# Reshaping an antibody against L-rhamnose mutarotase

The surface this antibody covers on bacterial L-rhamnose mutarotase consists of a helical stretch rich in charged residues, a long loop and a small piece of strand. The binder is an Fv, with a heavy chain (HC) and a light chain (LC). Every structure and binding change here is computed from predicted interfaces, not measured.

Target: MKRKASIMFVHQDKYEEYKQRHDDIWPEMAEALKAHGAHHYSIFLDEETGRLFAYLEIEDEEKWRKMADTEVCQRWWKSMAPLMKTNSDFSPVAIDLKEVFYLD

Starting binder: VH: QVQLQQPGTDLVKPGASVKLSCKASGYPSPDFLIHWVKQRPGQGLEWIGNIDMDEGKINQNEKFKNKATLTVDKSSSTAYMHLSSLTSEDSAVYYCAIRRRVNNYWGQGTTLTVSS VL: DIVMTQSQKFMSTSVGDRVSVTCKASQNIYNVLAWYQQKPGQSPKALIYSASRRASGVPDRFTGSGSGTDFTLTISDVQSEDLTEYFCEQGLSQHVTFGGGTKLEIK

Backbone model:
Amino acid sequence: MKRKASIMFVHQDKYEEYKQRHDDIWPEMAEALKAHGAHHYSIFLDEETGRLFAYLEIEDEEKWRKMADTEVCQRWWKSMAPLMKTNSDFSPVAIDLKEVFYLD
Amino acid sequence: QVQLQQPGTDLVKPGASVKLSCKASGYPSPDFLIHWVKQRPGQGLEWIGNIDMDEGKINQNEKFKNKATLTVDKSSSTAYMHLSSLTSEDSAVYYCAIRRRVNNYWGQGTTLTVSS
Amino acid sequence: DIVMTQSQKFMSTSVGDRVSVTCKASQNIYNVLAWYQQKPGQSPKALIYSASRRASGVPDRFTGSGSGTDFTLTISDVQSEDLTEYFCEQGLSQHVTFGGGTKLEIK
Repeated sequence: MKRKASIMFVHQDKYEEYKQRHDDIWPEMAEALKAHGAHHYSIFLDEETGRLFAYLEIEDEEKWRKMADTEVCQRWWKSMAPLMKTNSDFSPVAIDLKEVFYLD
Repeated sequence: QVQLQQPGTDLVKPGASVKLSCKASGYPSPDFLIHWVKQRPGQGLEWIGNIDMDEGKINQNEKFKNKATLTVDKSSSTAYMHLSSLTSEDSAVYYCAIRRRVNNYWGQGTTLTVSS
Repeated sequence: DIVMTQSQKFMSTSVGDRVSVTCKASQNIYNVLAWYQQKPGQSPKALIYSASRRASGVPDRFTGSGSGTDFTLTISDVQSEDLTEYFCEQGLSQHVTFGGGTKLEIK
């Protein structure tokens, strides 16, 4: 399992809606995440800045990378795009973080 | 497999209009943008705009707002760009593209020649 | 509009060298920066996305770095097929602008 962390950006007036949509995550989206090897997926919000800190563990990087090409992920990204900063393909702006400590 | 099909060439007279097409195939849903890009001979790439293939929403470079009109025919998965009041400055290769994180898909481009 | 500037239009290099192509954004674009290679008569080919990630099938000798406003494409161990043109692109908030391009030439 590889550990991955990143920062994303939610608009300051959209915090509650961001949470609500994840609380009501589409069953198909949740299934796709698990099918592509995601485990222990947590997203934390810094309410002062609008930064979202995502953490997950993945089984395999190539398997996980294919998640982005799925139809459900593309629909999810487009649906979420009004709430956050995005690239031109609706994917979230995401900054990879370097792991600097791990305790087993 | 995703493909973007564009006509290879078009020859038109100054002052005329032309409608360029870009047919998308192999994409799993219409939730994507088609980007249009201009490249004059020996010059760099210039973004014209994009169109949402599902909703028809347009983002466009202000430079082209009076030159290019973007439309979509959702039923045929075809994007169109109408260029009006053509001059020699419009002679270029025009690409359509889908930008993806891992894979970018580009048409082969349409070479437009505006000549008397 | 976000202006993307590639200050050098031409750069001379030799096979086996290390060369760096620079791109500067007029405002913070985070990591929303791509690099393209274009050979004469061909469509652009994506090399780097999100400033530092290699596109599928791109050799390890191509690396991208930078964030915010200053970005660099580095080609280590330059090959003869690399002596062509490179463009940066930003796509923040669905508006796209390209750099003017940098052509690598043999020294």

Numbering is sequential along each chain. Binder residues carry HC or LC, and unprefixed residues belong to the target. Each design is made from, and compared with, the best design so far.

## LC Y30->I

LC Y30 rests against F9, K85 and V93. Does isoleucine here compromise recognition of the target?

No, predicted recognition improves, and the change is kept. LC I30 holds F9 and V93 and trades K85 for I95. A branched aliphatic side chain probably fits this nonpolar patch better than a large ring with a hydroxyl.

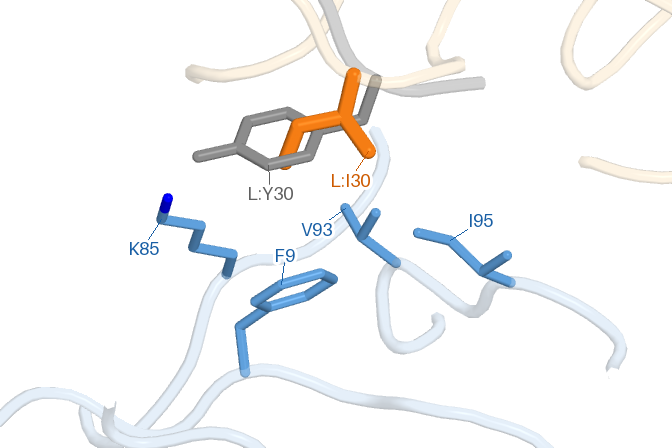
LC Y30->I beside F9, K85, V93 and I95, with the old side chain gray, the new one orange and target residues blue. The close-ups each come from a single predicted structure, whose polar contacts are dashed; only those that persist from model to model count as bonds in the text.

## HC R99->H and HC V102->R

HC R99 hydrogen-bonds to S88, while HC V102 makes no lasting contact. Is this pair an upgrade for binding?

Yes, it is a predicted upgrade, and both changes carry forward. HC H99 only grazes S88 and D89, but HC R102 forms a salt bridge with D69 and lies against R65 despite their like charges. HC D54 also pairs with K78. The new charge pairs may explain the gain, though neither change is tested alone.

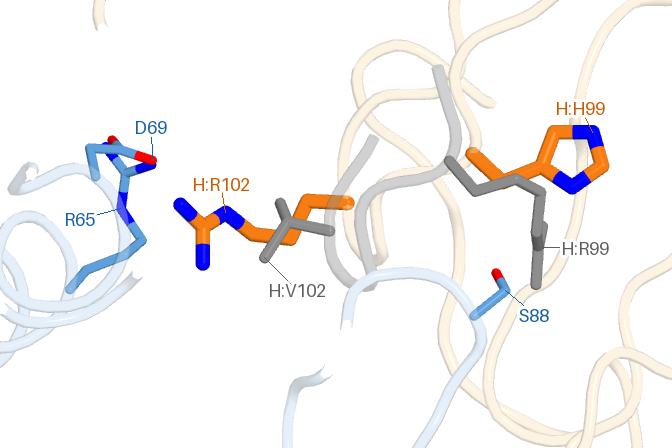
HC V102->R and HC R99->H with R65, D69 and S88.

## HC D52->W, HC R100->L, HC R101->T and LC L92->T

HC D52 pairs with K78, and HC R100 bridges D69 and D89 while touching Q74. HC R101 and LC L92 only brush the loop. Can I order these changes without worrying about losing binding?

No, predicted binding drops sharply. HC W52 lies against K78 and F90, HC T101 hydrogen-bonds to D89, LC T92 stays peripheral, and HC L100 loses its hold. The new contacts probably cannot repay the lost salt bridges.

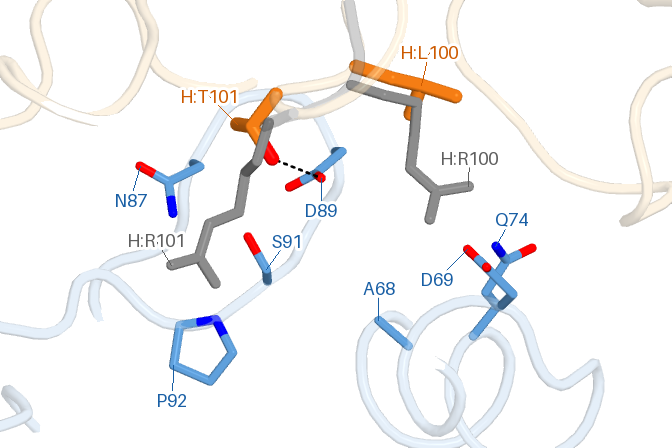
HC R101->T and HC R100->L near D69, Q74 and D89.

## HC R101->G and LC N31->W

HC R101 skims D89 and S91, and LC N31 hydrogen-bonds to the backbone of A94. Do these changes strengthen or weaken the complex?

They weaken it greatly in the prediction, which yields no reliable binding arrangement. Tryptophan may crowd the target backbone, or glycine may loosen the binder's loop, but there are no dependable contacts to settle it.

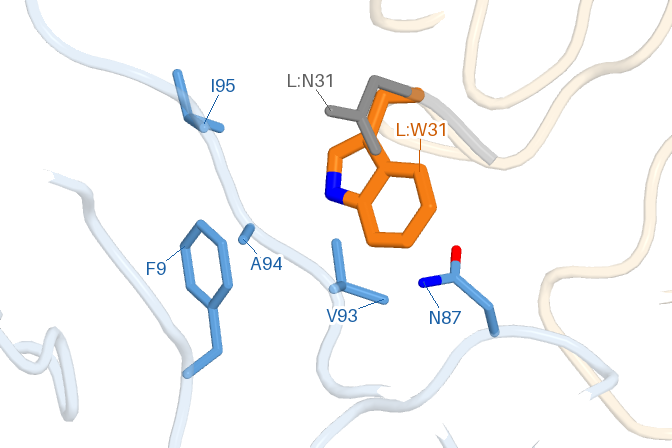
LC N31->W laid onto the earlier design's pose, near V93, A94 and I95.

## HC D52->A and LC S93->F

HC D52 pairs with K78, and LC S93 makes a backbone hydrogen bond with T86. Suppose both changes were present. Would this be a poorer binder?

Yes, a much poorer one is predicted. HC A52 no longer engages the target, and HC D31 also loses its salt bridge to K78. LC F93 gives up the backbone bond and leans on K85 and V93. Stripping acidic partners from K78 is a plausible cause.

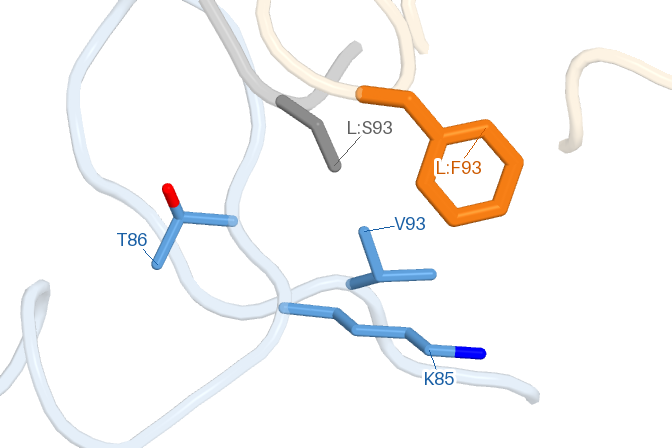
LC S93->F near K85, T86 and V93, with the old binder laid onto the new pose.

## HC L33->I and HC R101->Y

HC L33 sits against F90, while HC R101 hardly reaches the target. True or false: these changes make a weaker binder.

True, it is predicted to be weaker. HC I33 retains F90, and HC Y101 touches A68, W77 and S91 and makes a backbone hydrogen bond to D89. HC S29 leaves E71, but the contacts do not clearly explain the decline.

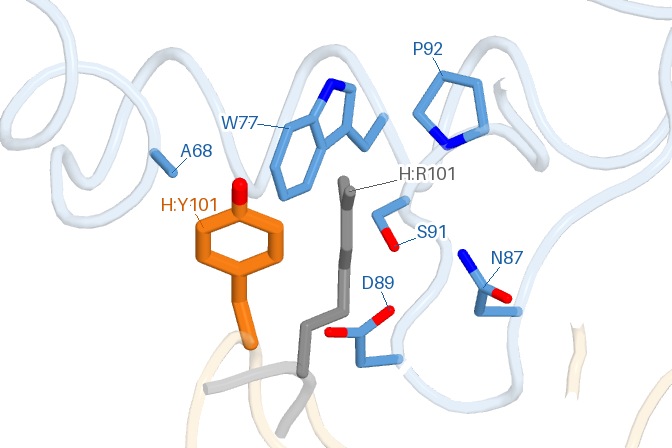
HC R101->Y among A68, W77, D89 and S91.

## HC D31->L, HC D54->E, HC R101->P and LC R53->K

HC D31 and HC D54 both pair with K78, HC R101 remains marginal, and LC R53 pairs with D96. Do these changes compromise recognition?

No, modelled recognition improves, and all four are kept. HC L31 settles against Q74 and R75, HC E54 reaches R75, HC P101 meets N87 and D89, and LC K53 retains D96. HC R102 loses its bridge to D69. Spreading the acids between K78 and R75 may help, as may a loop stiffened by proline, but no single change can claim the credit.

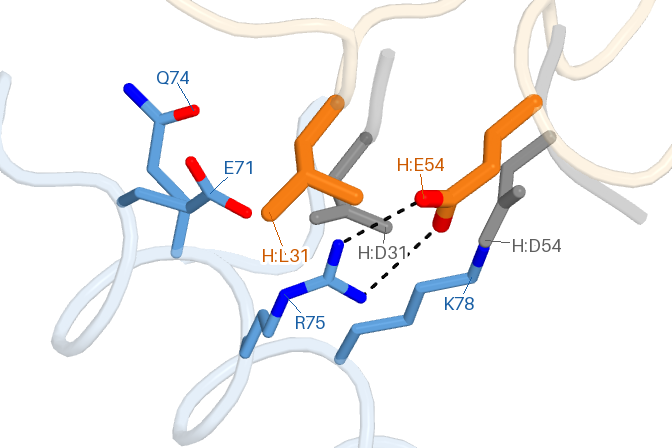
HC D31->L and HC D54->E beside E71, Q74, R75 and K78.

## HC E55->K and HC R100->K

HC E55 pairs with K78. HC R100 bridges D69 and D89 and hydrogen-bonds to the backbone of A68. Are lysines here an upgrade?

No, they are a predicted downgrade. HC K55 scarcely meets K78, whose charge it now shares, and HC K100 merely rests on D89. The charge reversal and the loss of arginine's broad hydrogen-bonding group could both contribute.

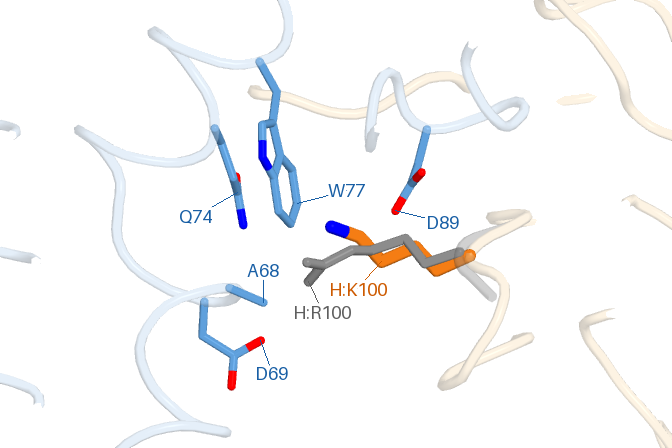
HC R100->K near A68, D69 and D89.

## HC R100->V

Here HC R100, with its links to A68, D69 and D89, changes alone. Can I order the valine version without risking binding?

No, binding is expected to drop. HC V100 touches D89 but cannot form the polar bonds, and the backbone bond between LC G91 and S88 also disappears. This isolates the arginine's value, which probably lies in its reach and hydrogen bonding.

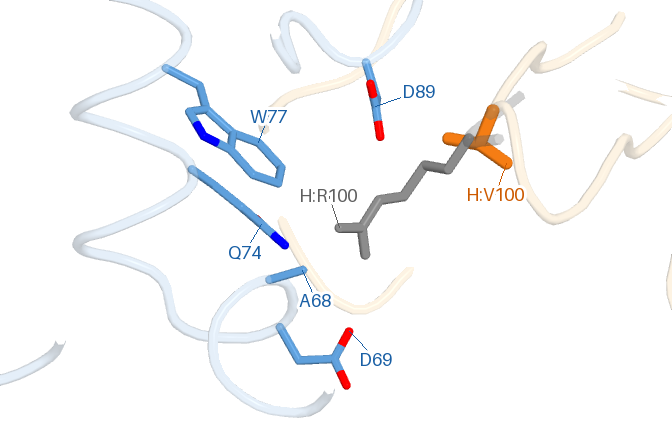
HC R100->V with A68, D69, Q74 and D89.

## LC N31->Y and LC K53->Y

LC N31 bonds to the A94 backbone, and LC K53 pairs with D96. Do tyrosines strengthen or weaken the complex?

They weaken the modelled complex severely. LC Y31 lies against I95, and LC Y53 hardly reaches D96. Ring packing seems a poor substitute for the hydrogen bond and salt bridge. Both designs with an aromatic replacing LC N31 fare badly, although each carries another change.

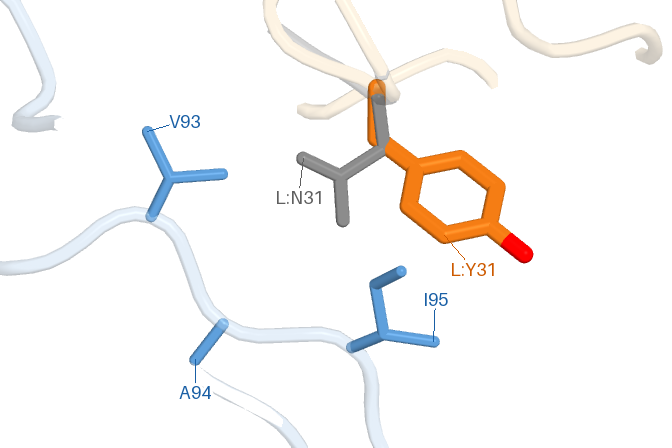
LC N31->Y beside V93, A94 and I95.

## HC L31->F and LC S93->I

HC L31 touches Q74 and R75, and LC S93 bonds to T86 through its backbone. Suppose both were changed. Would the binder become poorer?

No, it is predicted to be about as good, and the changes are not kept. HC F31 spreads across E71, Q74, R75 and K78, while LC I93 loses contact and HC E54 loses R75. Gains and losses may cancel. Since LC S93 can be replaced here, HC D52->A looks the likelier cause of the earlier drop with LC S93->F.

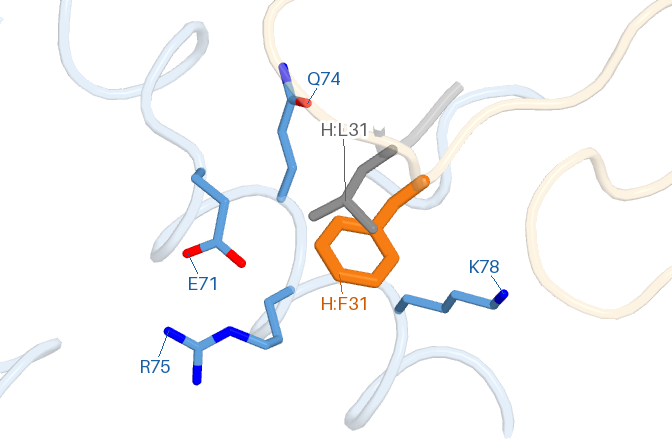
HC L31->F against E71, Q74, R75 and K78.

## HC S29->V

HC S29 touches E71 and hydrogen-bonds to Q74. True or false: valine makes the binder weaker.

False; predicted binding barely shifts, and serine stays. HC V29 rests against D69, T70 and Q74, so packing can apparently stand in for this hydrogen bond.

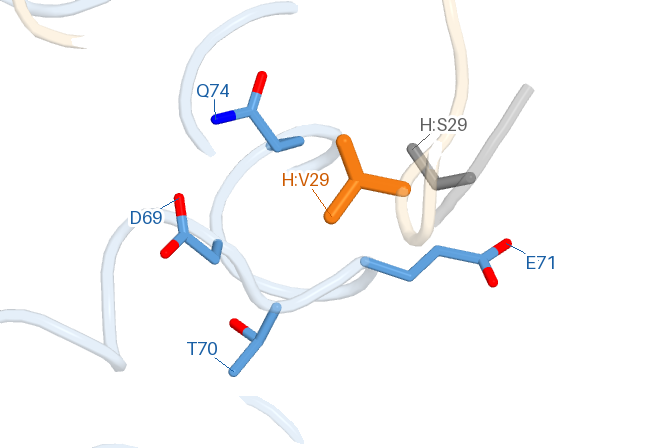
HC S29->V near D69, T70, E71 and Q74.

## HC P28->L and LC G91->T

HC P28 just brushes D69, and LC G91 makes a backbone hydrogen bond with S88. Do these changes compromise recognition?

No, computed recognition improves, and both carry forward. LC T91 presses against S88 in place of the backbone bond. HC L28 has no stable contact, but nearby HC S29 now hydrogen-bonds to E71 and HC P30 meets Q74 and R75. A resettled heavy-chain loop, the threonine's packing, or both may be responsible.

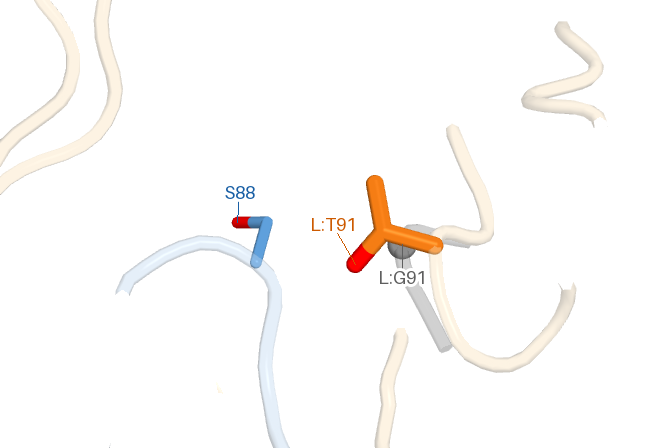
LC G91->T next to S88.

## HC F32->Q and LC V96->L

HC F32 nestles against Q74, K78 and F90, whereas LC V96 has no regular target contact. Is this pair an upgrade?

No, the prediction is a downgrade. Neither new residue engages the target steadily, although HC L31 picks up Q74, R75 and K78. Losing the ring's packing against F90 and the long helix side chains is the likely cost.

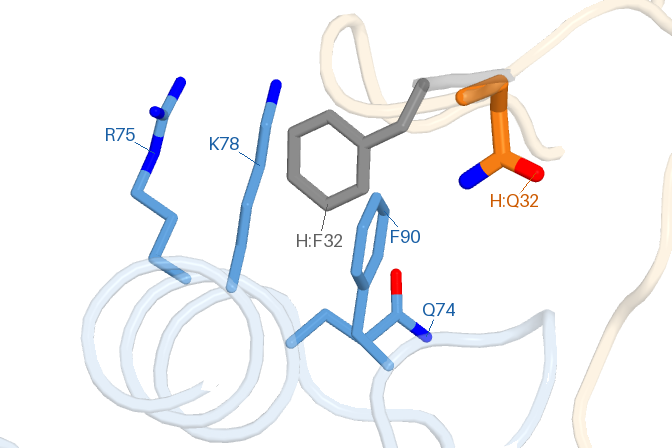
HC F32->Q near Q74, R75, K78 and F90.

## LC I30->S and LC T91->S

LC I30 covers F9, V93 and I95, and LC T91 touches S88. Can I order serines at both without losing binding?

No, predicted binding falls steeply. LC S30 hydrogen-bonds to K85 but abandons the nonpolar patch, and LC S91 only grazes S88. Serine probably offers too little nonpolar surface to preserve the packing.

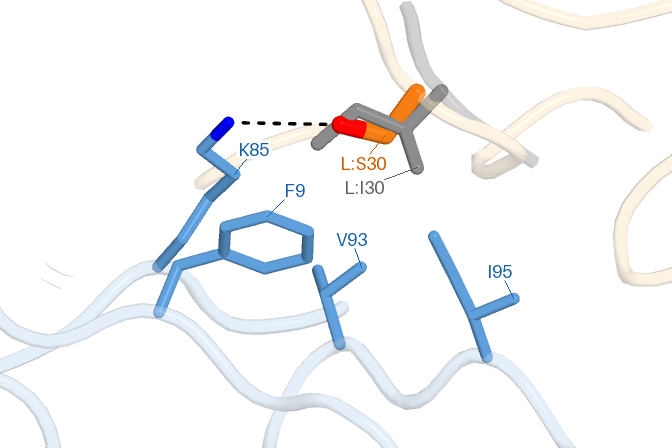
LC I30->S with F9, K85, V93 and I95.

## HC F32->Q and HC R100->V

HC F32 lies against Q74, K78 and F90, and in the best design so far HC R100 hydrogen-bonds to Q74. Do these changes together strengthen or weaken the complex?

They are predicted to weaken it greatly. HC Q32 hydrogen-bonds to Q74 but loses the ring's packing, and HC V100 scarcely reaches D89. HC E54 replaces HC E55 as a partner for K78. Each change has appeared in a poorer design, and their costs plausibly add up.

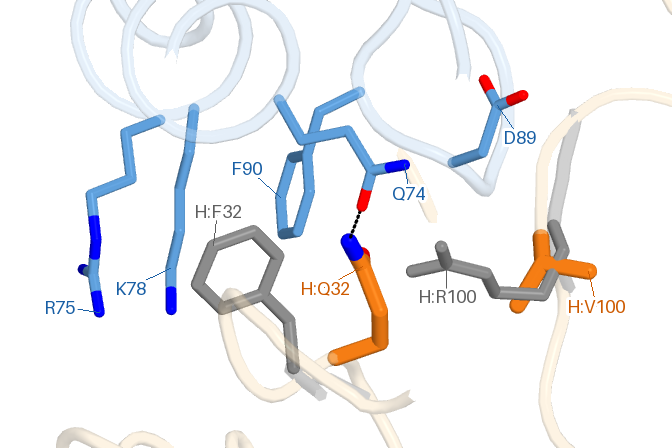
HC F32->Q and HC R100->V among Q74, K78, D89 and F90.

## The resulting design

The best design overall is the one completed by HC P28->L and LC G91->T. It also carries HC D31->L, HC D54->E, HC R99->H, HC R101->P, HC V102->R, LC Y30->I and LC R53->K. Its predicted binding is far better than the starting binder's, and its interface is modelled with confidence.

Final binder: VH: QVQLQQPGTDLVKPGASVKLSCKASGYLSPLFLIHWVKQRPGQGLEWIGNIDMEEGKINQNEKFKNKATLTVDKSSSTAYMHLSSLTSEDSAVYYCAIHRPRNNYWGQGTTLTVSS VL: DIVMTQSQKFMSTSVGDRVSVTCKASQNIINVLAWYQQKPGQSPKALIYSASKRASGVPDRFTGSGSGTDFTLTISDVQSEDLTEYFCEQTLSQHVTFGGGTKLEIK

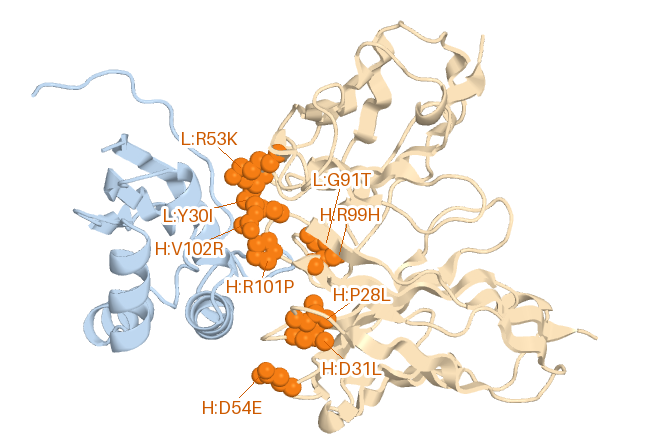
The whole final complex, with the target pale blue, the binder pale orange and side chains that differ from the start as orange spheres.

## What this target wants

The predictions favor nonpolar side chains at two sites: branched LC I30 over F9, V93 and I95, and aromatic HC F32 with HC L33 against F90. Around these they favor complementary charges, with acidic HC D52 and HC E55 facing K78, HC E54 facing R75, HC R102 facing D69, and a basic residue at LC 53 facing D96.

They also favor arginine at HC 100, which reaches D69 and D89 or Q74 depending on the design, and a compact LC N31 bonding to the A94 backbone. HC H99 and LC T91 sit against S88, and HC P101 against A68, though each arrives with other changes. HC 29 and HC 31 appear more tolerant.

The predictions argue against removing the acid at HC 52, reversing the charge at HC 55, replacing HC R100, putting aromatics at LC 31, and trading the packing at LC 30 or HC 32 for polar side chains. Of these, only the cost of replacing HC R100 is shown by a change made alone.